The target is an HTH lysR-type domain-containing protein from unclassified Candidatus Bathyarchaeota.

Target sequence: MAGLRAKFKLWLELDDQPLLGEGGYALLRAIDEVGSIMAACRRLELSYRKAMYYLRKLEKRLGRKVVEAHRGGRGGGEARLTADGRALVEAYRAIREALEAALADVAPRVLSGLELQAQAP

Starting nanobody, numbered sequentially along the chain: QVQLVESGGGLVQPGGSLRLSCAASGIASRTIAMGWYRQAPGKQRELVARSYGTLLTEYADSVKGRFTISRDNDKSTVYLQMNSLKPEDTAVYYCNIIAYDREQKQPYHSWGQGTQVTVSS

Structure prediction before any mutation:
Amino acid sequence: MAGLRAKFKLWLELDDQPLLGEGGYALLRAIDEVGSIMAACRRLELSYRKAMYYLRKLEKRLGRKVVEAHRGGRGGGEARLTADGRALVEAYRAIREALEAALADVAPRVLSGLELQAQAP
Amino acid sequence: QVQLVESGGGLVQPGGSLRLSCAASGIASRTIAMGWYRQAPGKQRELVARSYGTLLTEYADSVKGRFTISRDNDKSTVYLQMNSLKPEDTAVYYCNIIAYDREQKQPYHSWGQGTQVTVSS
């Protein structure tokens, strides 16, 4: 079936509640890459206030710091992931990559073999 | 357009070793995984080994402990070290990349032309 595609969403849960999804992953990755929460928010077009609320909630639920931040000037200071934060990001990435590979392996074969019946006369 | 060039195949006696190489060029999108598949006469193509963008690797059960996948990140080259080769390893070996197509928002395979490995009994 031309044009038919399969997609998925991935999120991690803790105690049956969402913990880290695509948005949180992107935020943590951006912080690690640019070294600043404010700059990461600008890159992602994300409210700094909402990002900080998310990070505080994430850390409270984990009982662990995920981001280390230092106060700075107008650029929002310096930030980096903690060891726990980096481990969380890498776990999400590893699972996502495995799912992406499975999708590439399976979906074209299954969907290309799909025969939908023509509308009855 | 992705191009994959394999080398290192050939004829070897049982118990021998070979090292396959694959150079990738023209990758414009995110690389999810690089690896090797094989296809013996009369059989379906099967995964041999895969290296994800993380440090995770995946091996077919039949090659665990005998084959080792590795990558040269700077040159987009993937290697397969094949030790303790058996007649059952005789196949065409295909280099493979799984990449992410940003326009179709889908992972996809790209394939090399294959290199013959023959293990004579």

All structures and binding outcomes here are computed predictions, with no affinity measurements behind them.

## Mutant 1

Problem: The binder's Ile32 (CDR1) rests against target Glu97 and Glu100, and its Gly53 (CDR2) makes backbone hydrogen bonds to target Arg93 and Glu97. Its His109 (CDR3) touches target Ala104 and hydrogen-bonds to Asp105. What do I32N, G53R and H109K do together?

Solution: The mutant ranks far worse than the starting design and has no reliable docked structure. Arginine may crowd the close backbone approach at position 53, but any of the substitutions could be responsible.

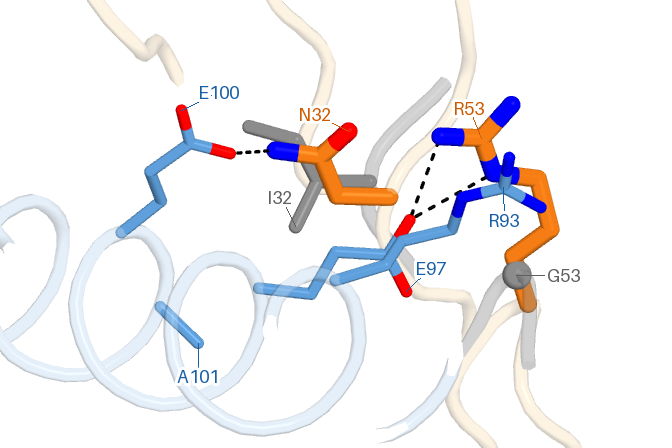
I32N and G53R near target Arg93, Glu97 and Glu100, with old side chains in gray, new ones in orange and target residues in blue. Only one of the repeated predictions is pictured each time, with dashes for its possible hydrogen bonds; the text follows the consensus of the predictions, so the two can differ.

## Mutant 2

Problem: In CDR2, the binder's Tyr52 lies against Glu97, Ala98 and Ala101 of a target helix. How does Y52H compare with the starting design?

Solution: Predicted binding is far weaker, and the complex cannot be modelled with confidence. Alanines leave a flat, nonpolar patch on the helix, which tyrosine's broad ring probably covers better than the smaller, more polar histidine.

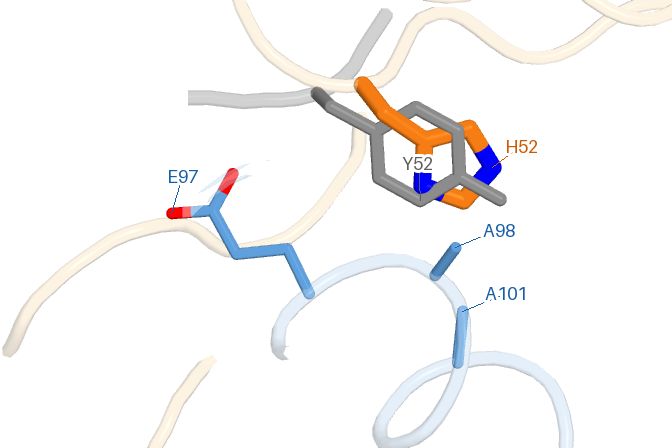
Y52H beside target Glu97, Ala98 and Ala101.

## Mutant 3

Problem: The binder's Gly53 reaches target Arg93 and Glu97 through its backbone alone. What happens with G53S?

Solution: This mutant ranks better and becomes the best design so far. Ser53 hydrogen-bonds to both target residues with its side chain. The likely advantage is a hydroxyl that can both donate and accept hydrogen bonds while taking up little room.

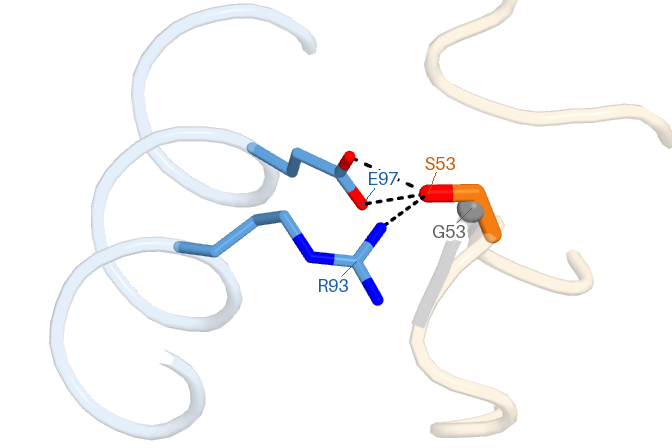
G53S with target Arg93 and Glu97.

## Mutant 4

Problem: The binder's Ser53 bonds to target Arg93 and Glu97, its Thr54 touches target Arg93 and Ala94, and its Ile98 (CDR3) meets target Ala101. How does the combination S53T, T54I and I98L fare?

Solution: It ranks far worse than the best design so far, with no dependable binding pose. Added bulk at positions 53 and 54 may push CDR2 off the helix, although the change at 98 cannot be ruled out.

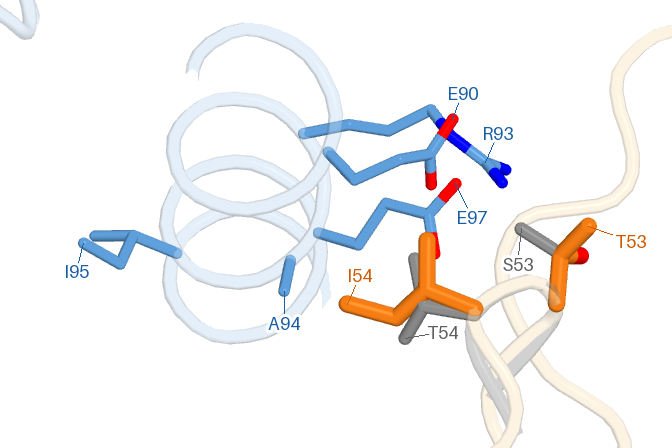
T54I and S53T, overlaid on the earlier pose, near target Arg93, Ala94 and Glu97.

## Mutant 5

Problem: The binder's Thr31 (CDR1) grazes target Glu97, and its Ser53 bonds to target Arg93 and Glu97. Its Pro107 (CDR3) nestles against target Glu100, Leu103 and Ala104. What follows from T31V, S53G and P107A?

Solution: Predicted affinity is much lower. Val31 makes no lasting contact, Gly53 holds only a backbone bond to Glu97, and Ala107 just brushes Glu100 and Ala104. The binder's Gln106 also loses its hydrogen bond to the backbone of target Ala6. Besides undoing the serine gain, the mutant may loosen CDR3 by removing proline's rigid ring.

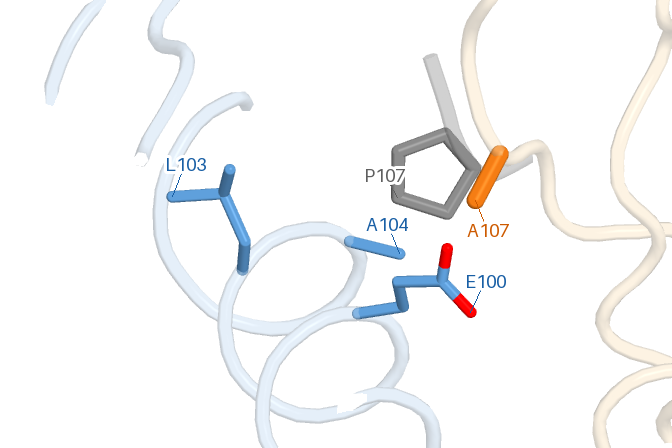
P107A facing target Glu100, Leu103 and Ala104.

## Mutant 6

Problem: The binder's Ile32 contacts target Glu97 and Glu100, and its Thr54 contacts target Arg93 and Ala94. In CDR3, its Gln104 lies along and hydrogen-bonds to Arg5 in a target loop. What is the effect of I32T, T54S and Q104E?

Solution: The mutant ranks far worse, and its placement on the target is uncertain. Each substitution looks chemically reasonable, and the contacts offer no explanation.

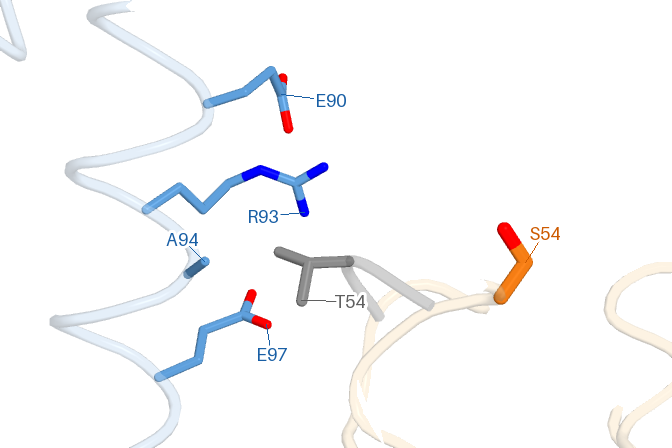
T54S, overlaid on the earlier pose, near target Arg93, Ala94 and Glu97.

## Mutant 7

Problem: The binder's Thr31 skims target Glu97, its Ile32 sits against target Glu97 and Glu100, and its Thr54 meets target Arg93 and Ala94. How do T31V, I32T and T54S fare together?

Solution: Predicted binding is stronger, and all three are carried forward. Thr32 keeps its packing and adds a hydrogen bond to Glu100. Ser54 also keeps its packing and bonds to Glu97 through both backbone and side chain. The binder's Ser53 trades its side-chain bonds for a backbone bond to Glu97, while Val31 has no steady partner.

Small hydroxyl groups plausibly suit these glutamates, but no single substitution can take the credit. Mutant 6 shares two of them, so their effect apparently depends on what accompanies them.

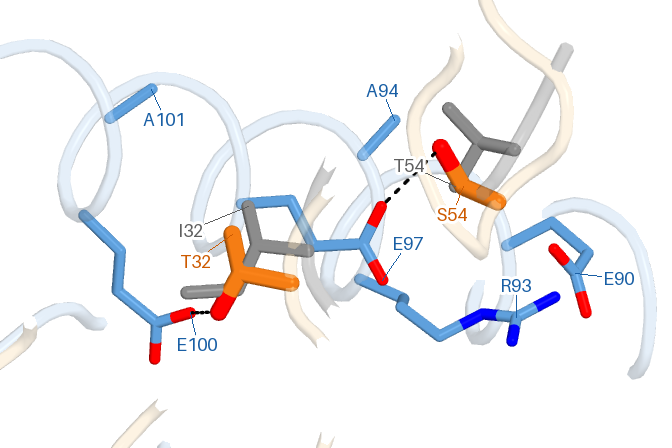
T54S and I32T with target Arg93, Ala94, Glu97 and Glu100.

## Mutant 8

Problem: The binder's Arg30 (CDR1) forms a salt bridge with target Glu100, close to the similarly charged Arg96. Its Ser53 and Ser54 hydrogen-bond to target Glu97, with Ser54 also touching Arg93 and Ala94. What do R30L, S53R and S54I do?

Solution: Predicted affinity falls far below that of the best design so far, and no trustworthy pose emerges. Leucine cannot form the salt bridge, and both serines give way to bulky residues. Either change could be costly.

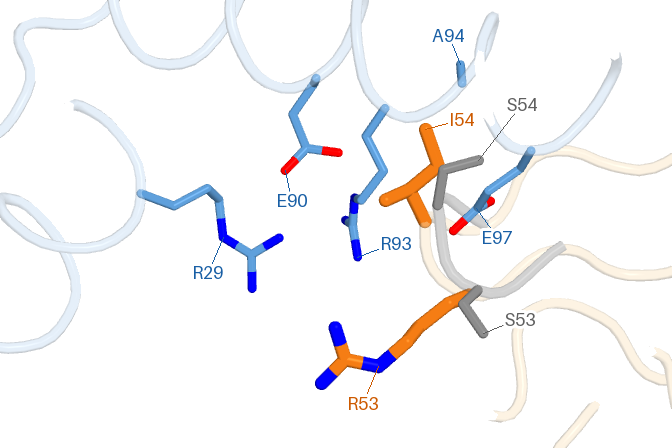
S54I and S53R, overlaid on the earlier pose, near target Arg93, Ala94 and Glu97.

## Mutant 9

Problem: The binder's Ser54 touches target Arg93 and Ala94 and bonds to Glu97 through its backbone and hydroxyl. What does S54V do alone?

Solution: The mutant ranks worse. Val54 packs against all three target residues and keeps the backbone bond, but has no hydroxyl to offer Glu97. Extra nonpolar contact apparently does not repay the lost hydrogen bond.

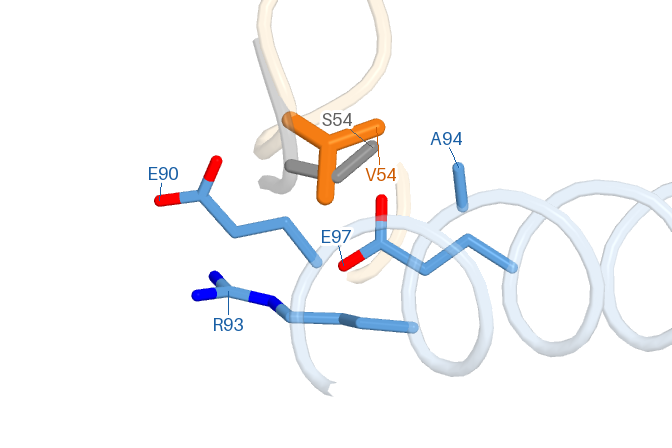
S54V beside target Arg93, Ala94 and Glu97.

## Mutant 10

Problem: The binder's Arg50 (CDR2) touches target Ala101 and forms a salt bridge with Asp105. Its Tyr108 (CDR3) grazes target Ala104, while its His109 packs against that alanine and hydrogen-bonds to its backbone and to Asp105. How do R50Q, Y108F and H109F perform?

Solution: Predicted binding is much weaker, with no convincing arrangement of the complex. Target Asp105 probably suffers from losing both a positive partner and a polar ring, though the individual effects are not separated.

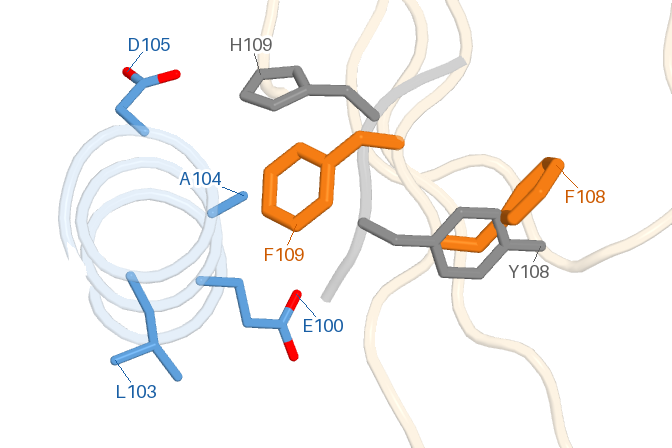
H109F and Y108F, overlaid on the earlier pose, near target Ala104 and Asp105.

## Mutant 11

Problem: The binder's Leu55 (CDR2) and Arg102 (CDR3) make no sustained contact with the target, and its Gln104 hydrogen-bonds to target Arg5. What results from L55G, R102D and Q104E?

Solution: Predicted affinity is higher, making this the best design so far. Glu104 forms a salt bridge with Arg5, while Gly55 and Asp102 still lack steady contacts. The charge pair is the most visible explanation, but Q104E also appears in the poorly ranked Mutant 6, so the other substitutions may matter.

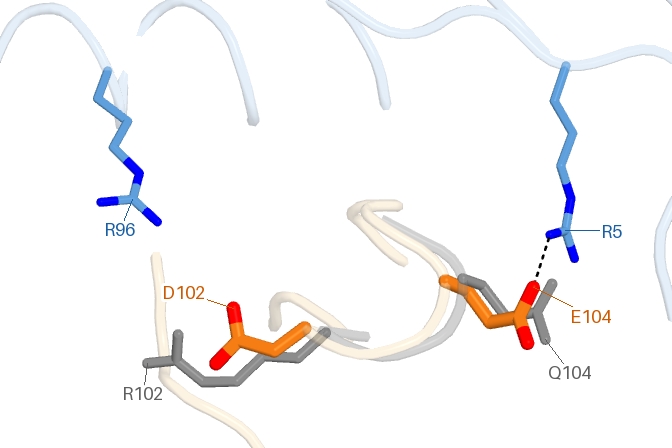
Q104E and R102D with target Arg5 and Arg96.

## Mutant 12

Problem: The binder's Tyr52 covers target Glu97, Ala98 and Ala101, and its Glu104 pairs with target Arg5. Its Pro107 fits against target Glu100, Leu103 and Ala104. Where do Y52S, E104Y and P107A leave the design?

Solution: It ranks far worse and cannot be docked reliably. Two packing rings and a negative charge disappear at once, which probably weakens both the helix and loop contacts.

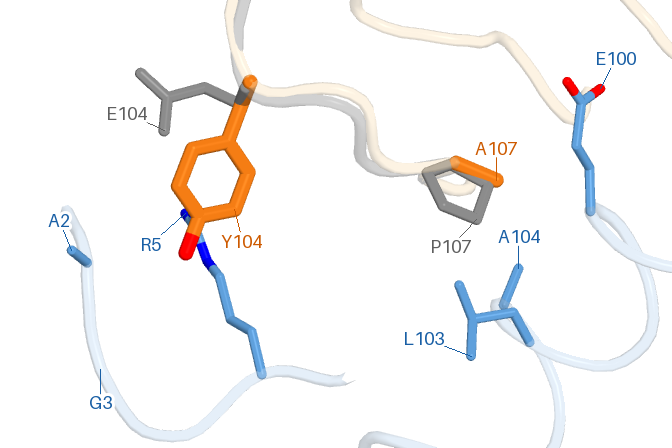
E104Y and P107A, overlaid on the earlier pose, near target Arg5, Glu100, Leu103 and Ala104.

## Mutant 13

Problem: The binder's Arg50 touches target Ala101 and pairs with Asp105, its Tyr52 spans target Glu97, Ala98 and Ala101, and its Ser53 backbone bonds to target Arg93 and Glu97. What happens with R50Q, Y52G and S53N?

Solution: Predicted binding weakens sharply, and the pose is unresolved. Glycine offers nothing to cover the alanine patch and glutamine has no charge for Asp105, so CDR2 likely loses much of its hold.

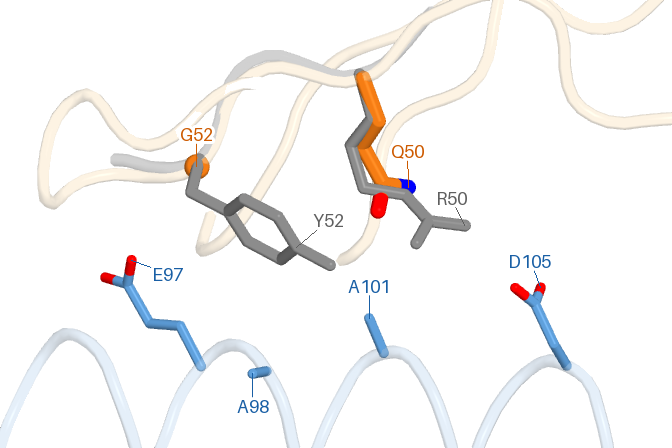
Y52G and R50Q, overlaid on the earlier pose, near target Glu97, Ala98, Ala101 and Asp105.

## Mutant 14

Problem: The binder's Arg30 is attracted to target Glu100 but sits near the positive Arg96. How does R30H fare?

Solution: The mutant ranks far worse. The binder shifts, and His30 finds no stable contact. Binder Thr32 stops packing against target Glu100, Ser53 loses its backbone bond to target Glu97, and Lys105 leaves target Lys7. Histidine, shorter and mostly neutral, seems unable to replace a salt bridge that helps position the binder.

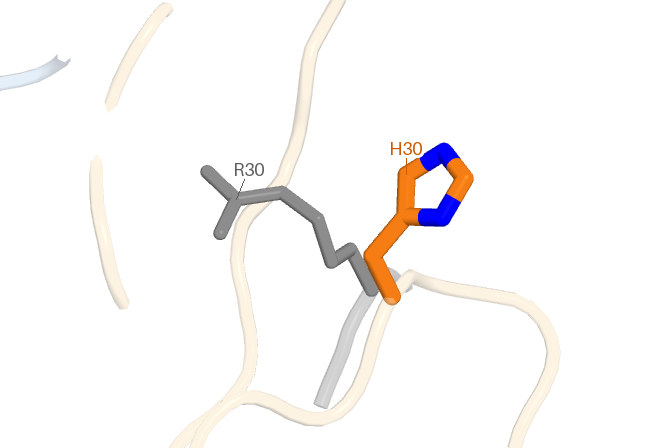
R30H, with the old binder overlaid on the new pose and no target residue close enough to draw.

## Mutant 15

Problem: The binder's Tyr52 contacts target Glu97, Ala98 and Ala101, its Leu56 (CDR2) brushes target Ala94, and its Pro107 contacts target Glu100, Leu103 and Ala104. What do Y52L, L56F and P107I change?

Solution: Predicted affinity is lower. Phe56 packs against Ala94, but Leu52 misses Ala101 and Ile107 retains only Glu100. The binder's Tyr37, Tyr100 and Gln106 gain contacts with target Asp105, Glu100 and Arg5, respectively. However, its Arg30 and Glu104 lose their salt bridges, and its Lys105 leaves target Lys7. Shape seems to matter here as well as nonpolar character.

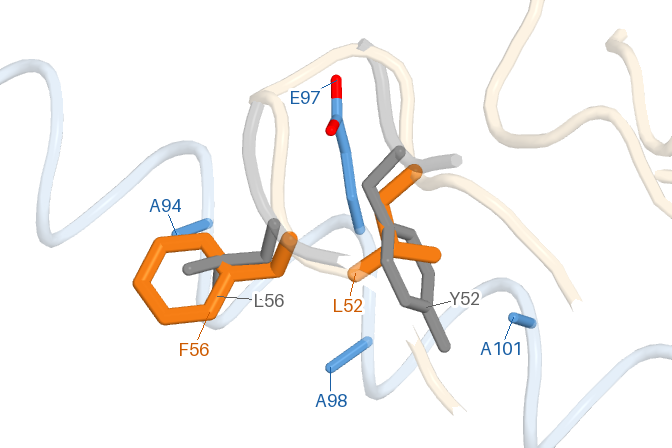
Y52L and L56F against target Ala94, Glu97, Ala98 and Ala101.

## Mutant 16

Problem: The binder's Arg30 bridges to target Glu100 next to target Arg96. What is the effect of the uncharged substitution R30V?

Solution: Predicted binding is far weaker, and no confident complex forms in the model. As with histidine, any relief from repulsion by Arg96 appears to be outweighed by losing the salt bridge.

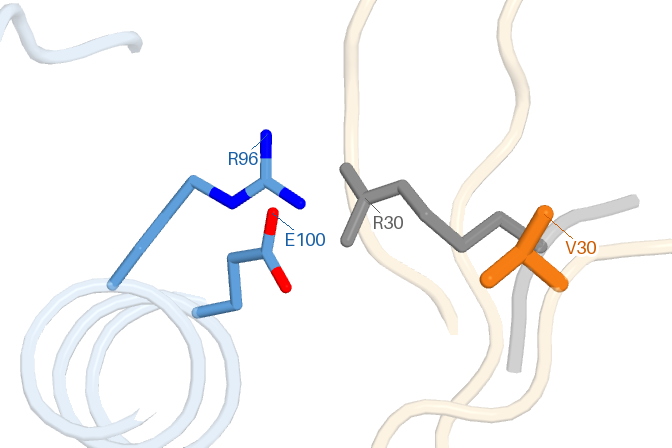
R30V near target Arg96 and Glu100.

## Mutant 17

Problem: The binder's Glu104 forms a salt bridge with target Arg5. How does E104Y do by itself?

Solution: It ranks far worse, without a credible pose, so this substitution could alone account for Mutant 12. Tyrosine can stack against arginine, but here it removes the charge pair. Since neutral glutamine is compatible with docking in earlier designs, the ring's bulk may also be a problem.

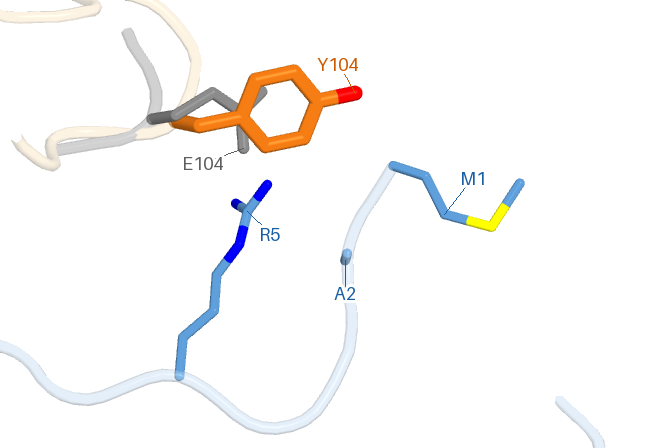
E104Y, overlaid on the earlier pose, near target Met1, Ala2 and Arg5.

## Mutant 18

Problem: The binder's Gln106 (CDR3) lies against target Arg5 and hydrogen-bonds to the backbone of Ala6. What does Q106W do?

Solution: Predicted affinity drops steeply. Trp106 packs against both residues but loses the hydrogen bond, and the binder's Thr32 no longer packs against target Glu100. An exposed loop backbone probably favors a slim polar partner over a large ring.

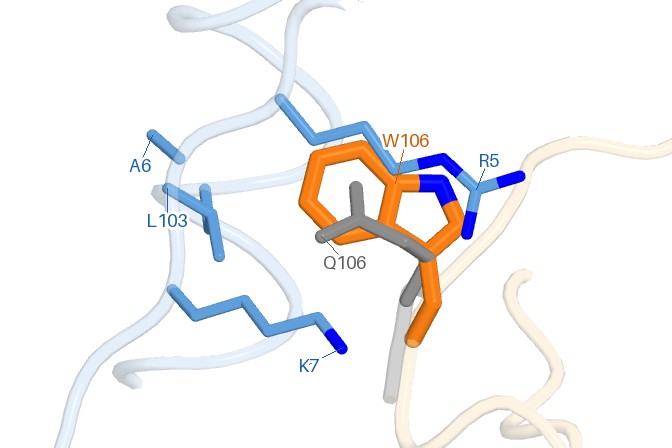
Q106W with target Arg5, Ala6, Lys7 and Leu103.

## What the predictions favor

The best design overall is Mutant 11, which carries T31V, I32T, G53S, T54S, L55G, R102D and Q104E. It ranks far better than the start and has a confidently modelled interface.

Final sequence: QVQLVESGGGLVQPGGSLRLSCAASGIASRVTAMGWYRQAPGKQRELVARSYSSGLTEYADSVKGRFTISRDNDKSTVYLQMNSLKPEDTAVYYCNIIAYDDEEKQPYHSWGQGTQVTVSS

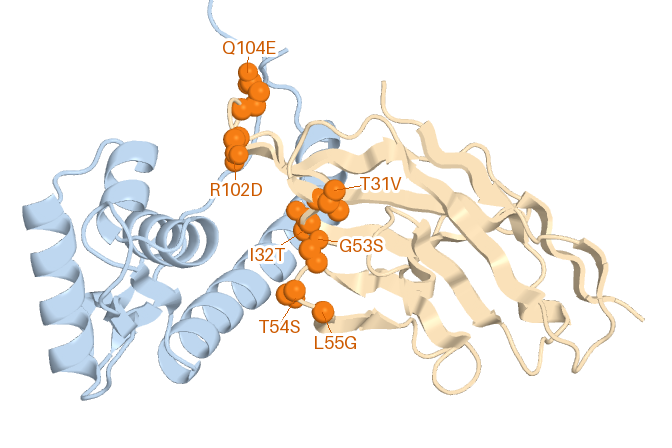
The final complex, with the target in pale blue, the binder in pale orange and side chains that differ from the start as orange spheres.

Along the target helix from Arg93 to Asp105, the predictions favor a long positive side chain at binder position 30 for Glu100 and a broad aromatic ring at 52 over Ala98 and Ala101. They also favor small hydroxyl residues near Glu97 and Glu100: serine at 53 and 54 and, less certainly, threonine at 32. At the target loop, they favor glutamate at binder position 104 for Arg5 and glutamine at 106 for the Ala6 backbone.

The binder's Arg50 and His109, which join framework Tyr37 around target Asp105, look worth keeping, as do Ile98 and Pro107 against the helix. Each is changed only in combinations, so that evidence is weaker.

The predictions disfavor removing the binder's salt bridges, shrinking Tyr52, crowding positions 53 and 54, and replacing the polar side chains at 104 and 106 with large rings.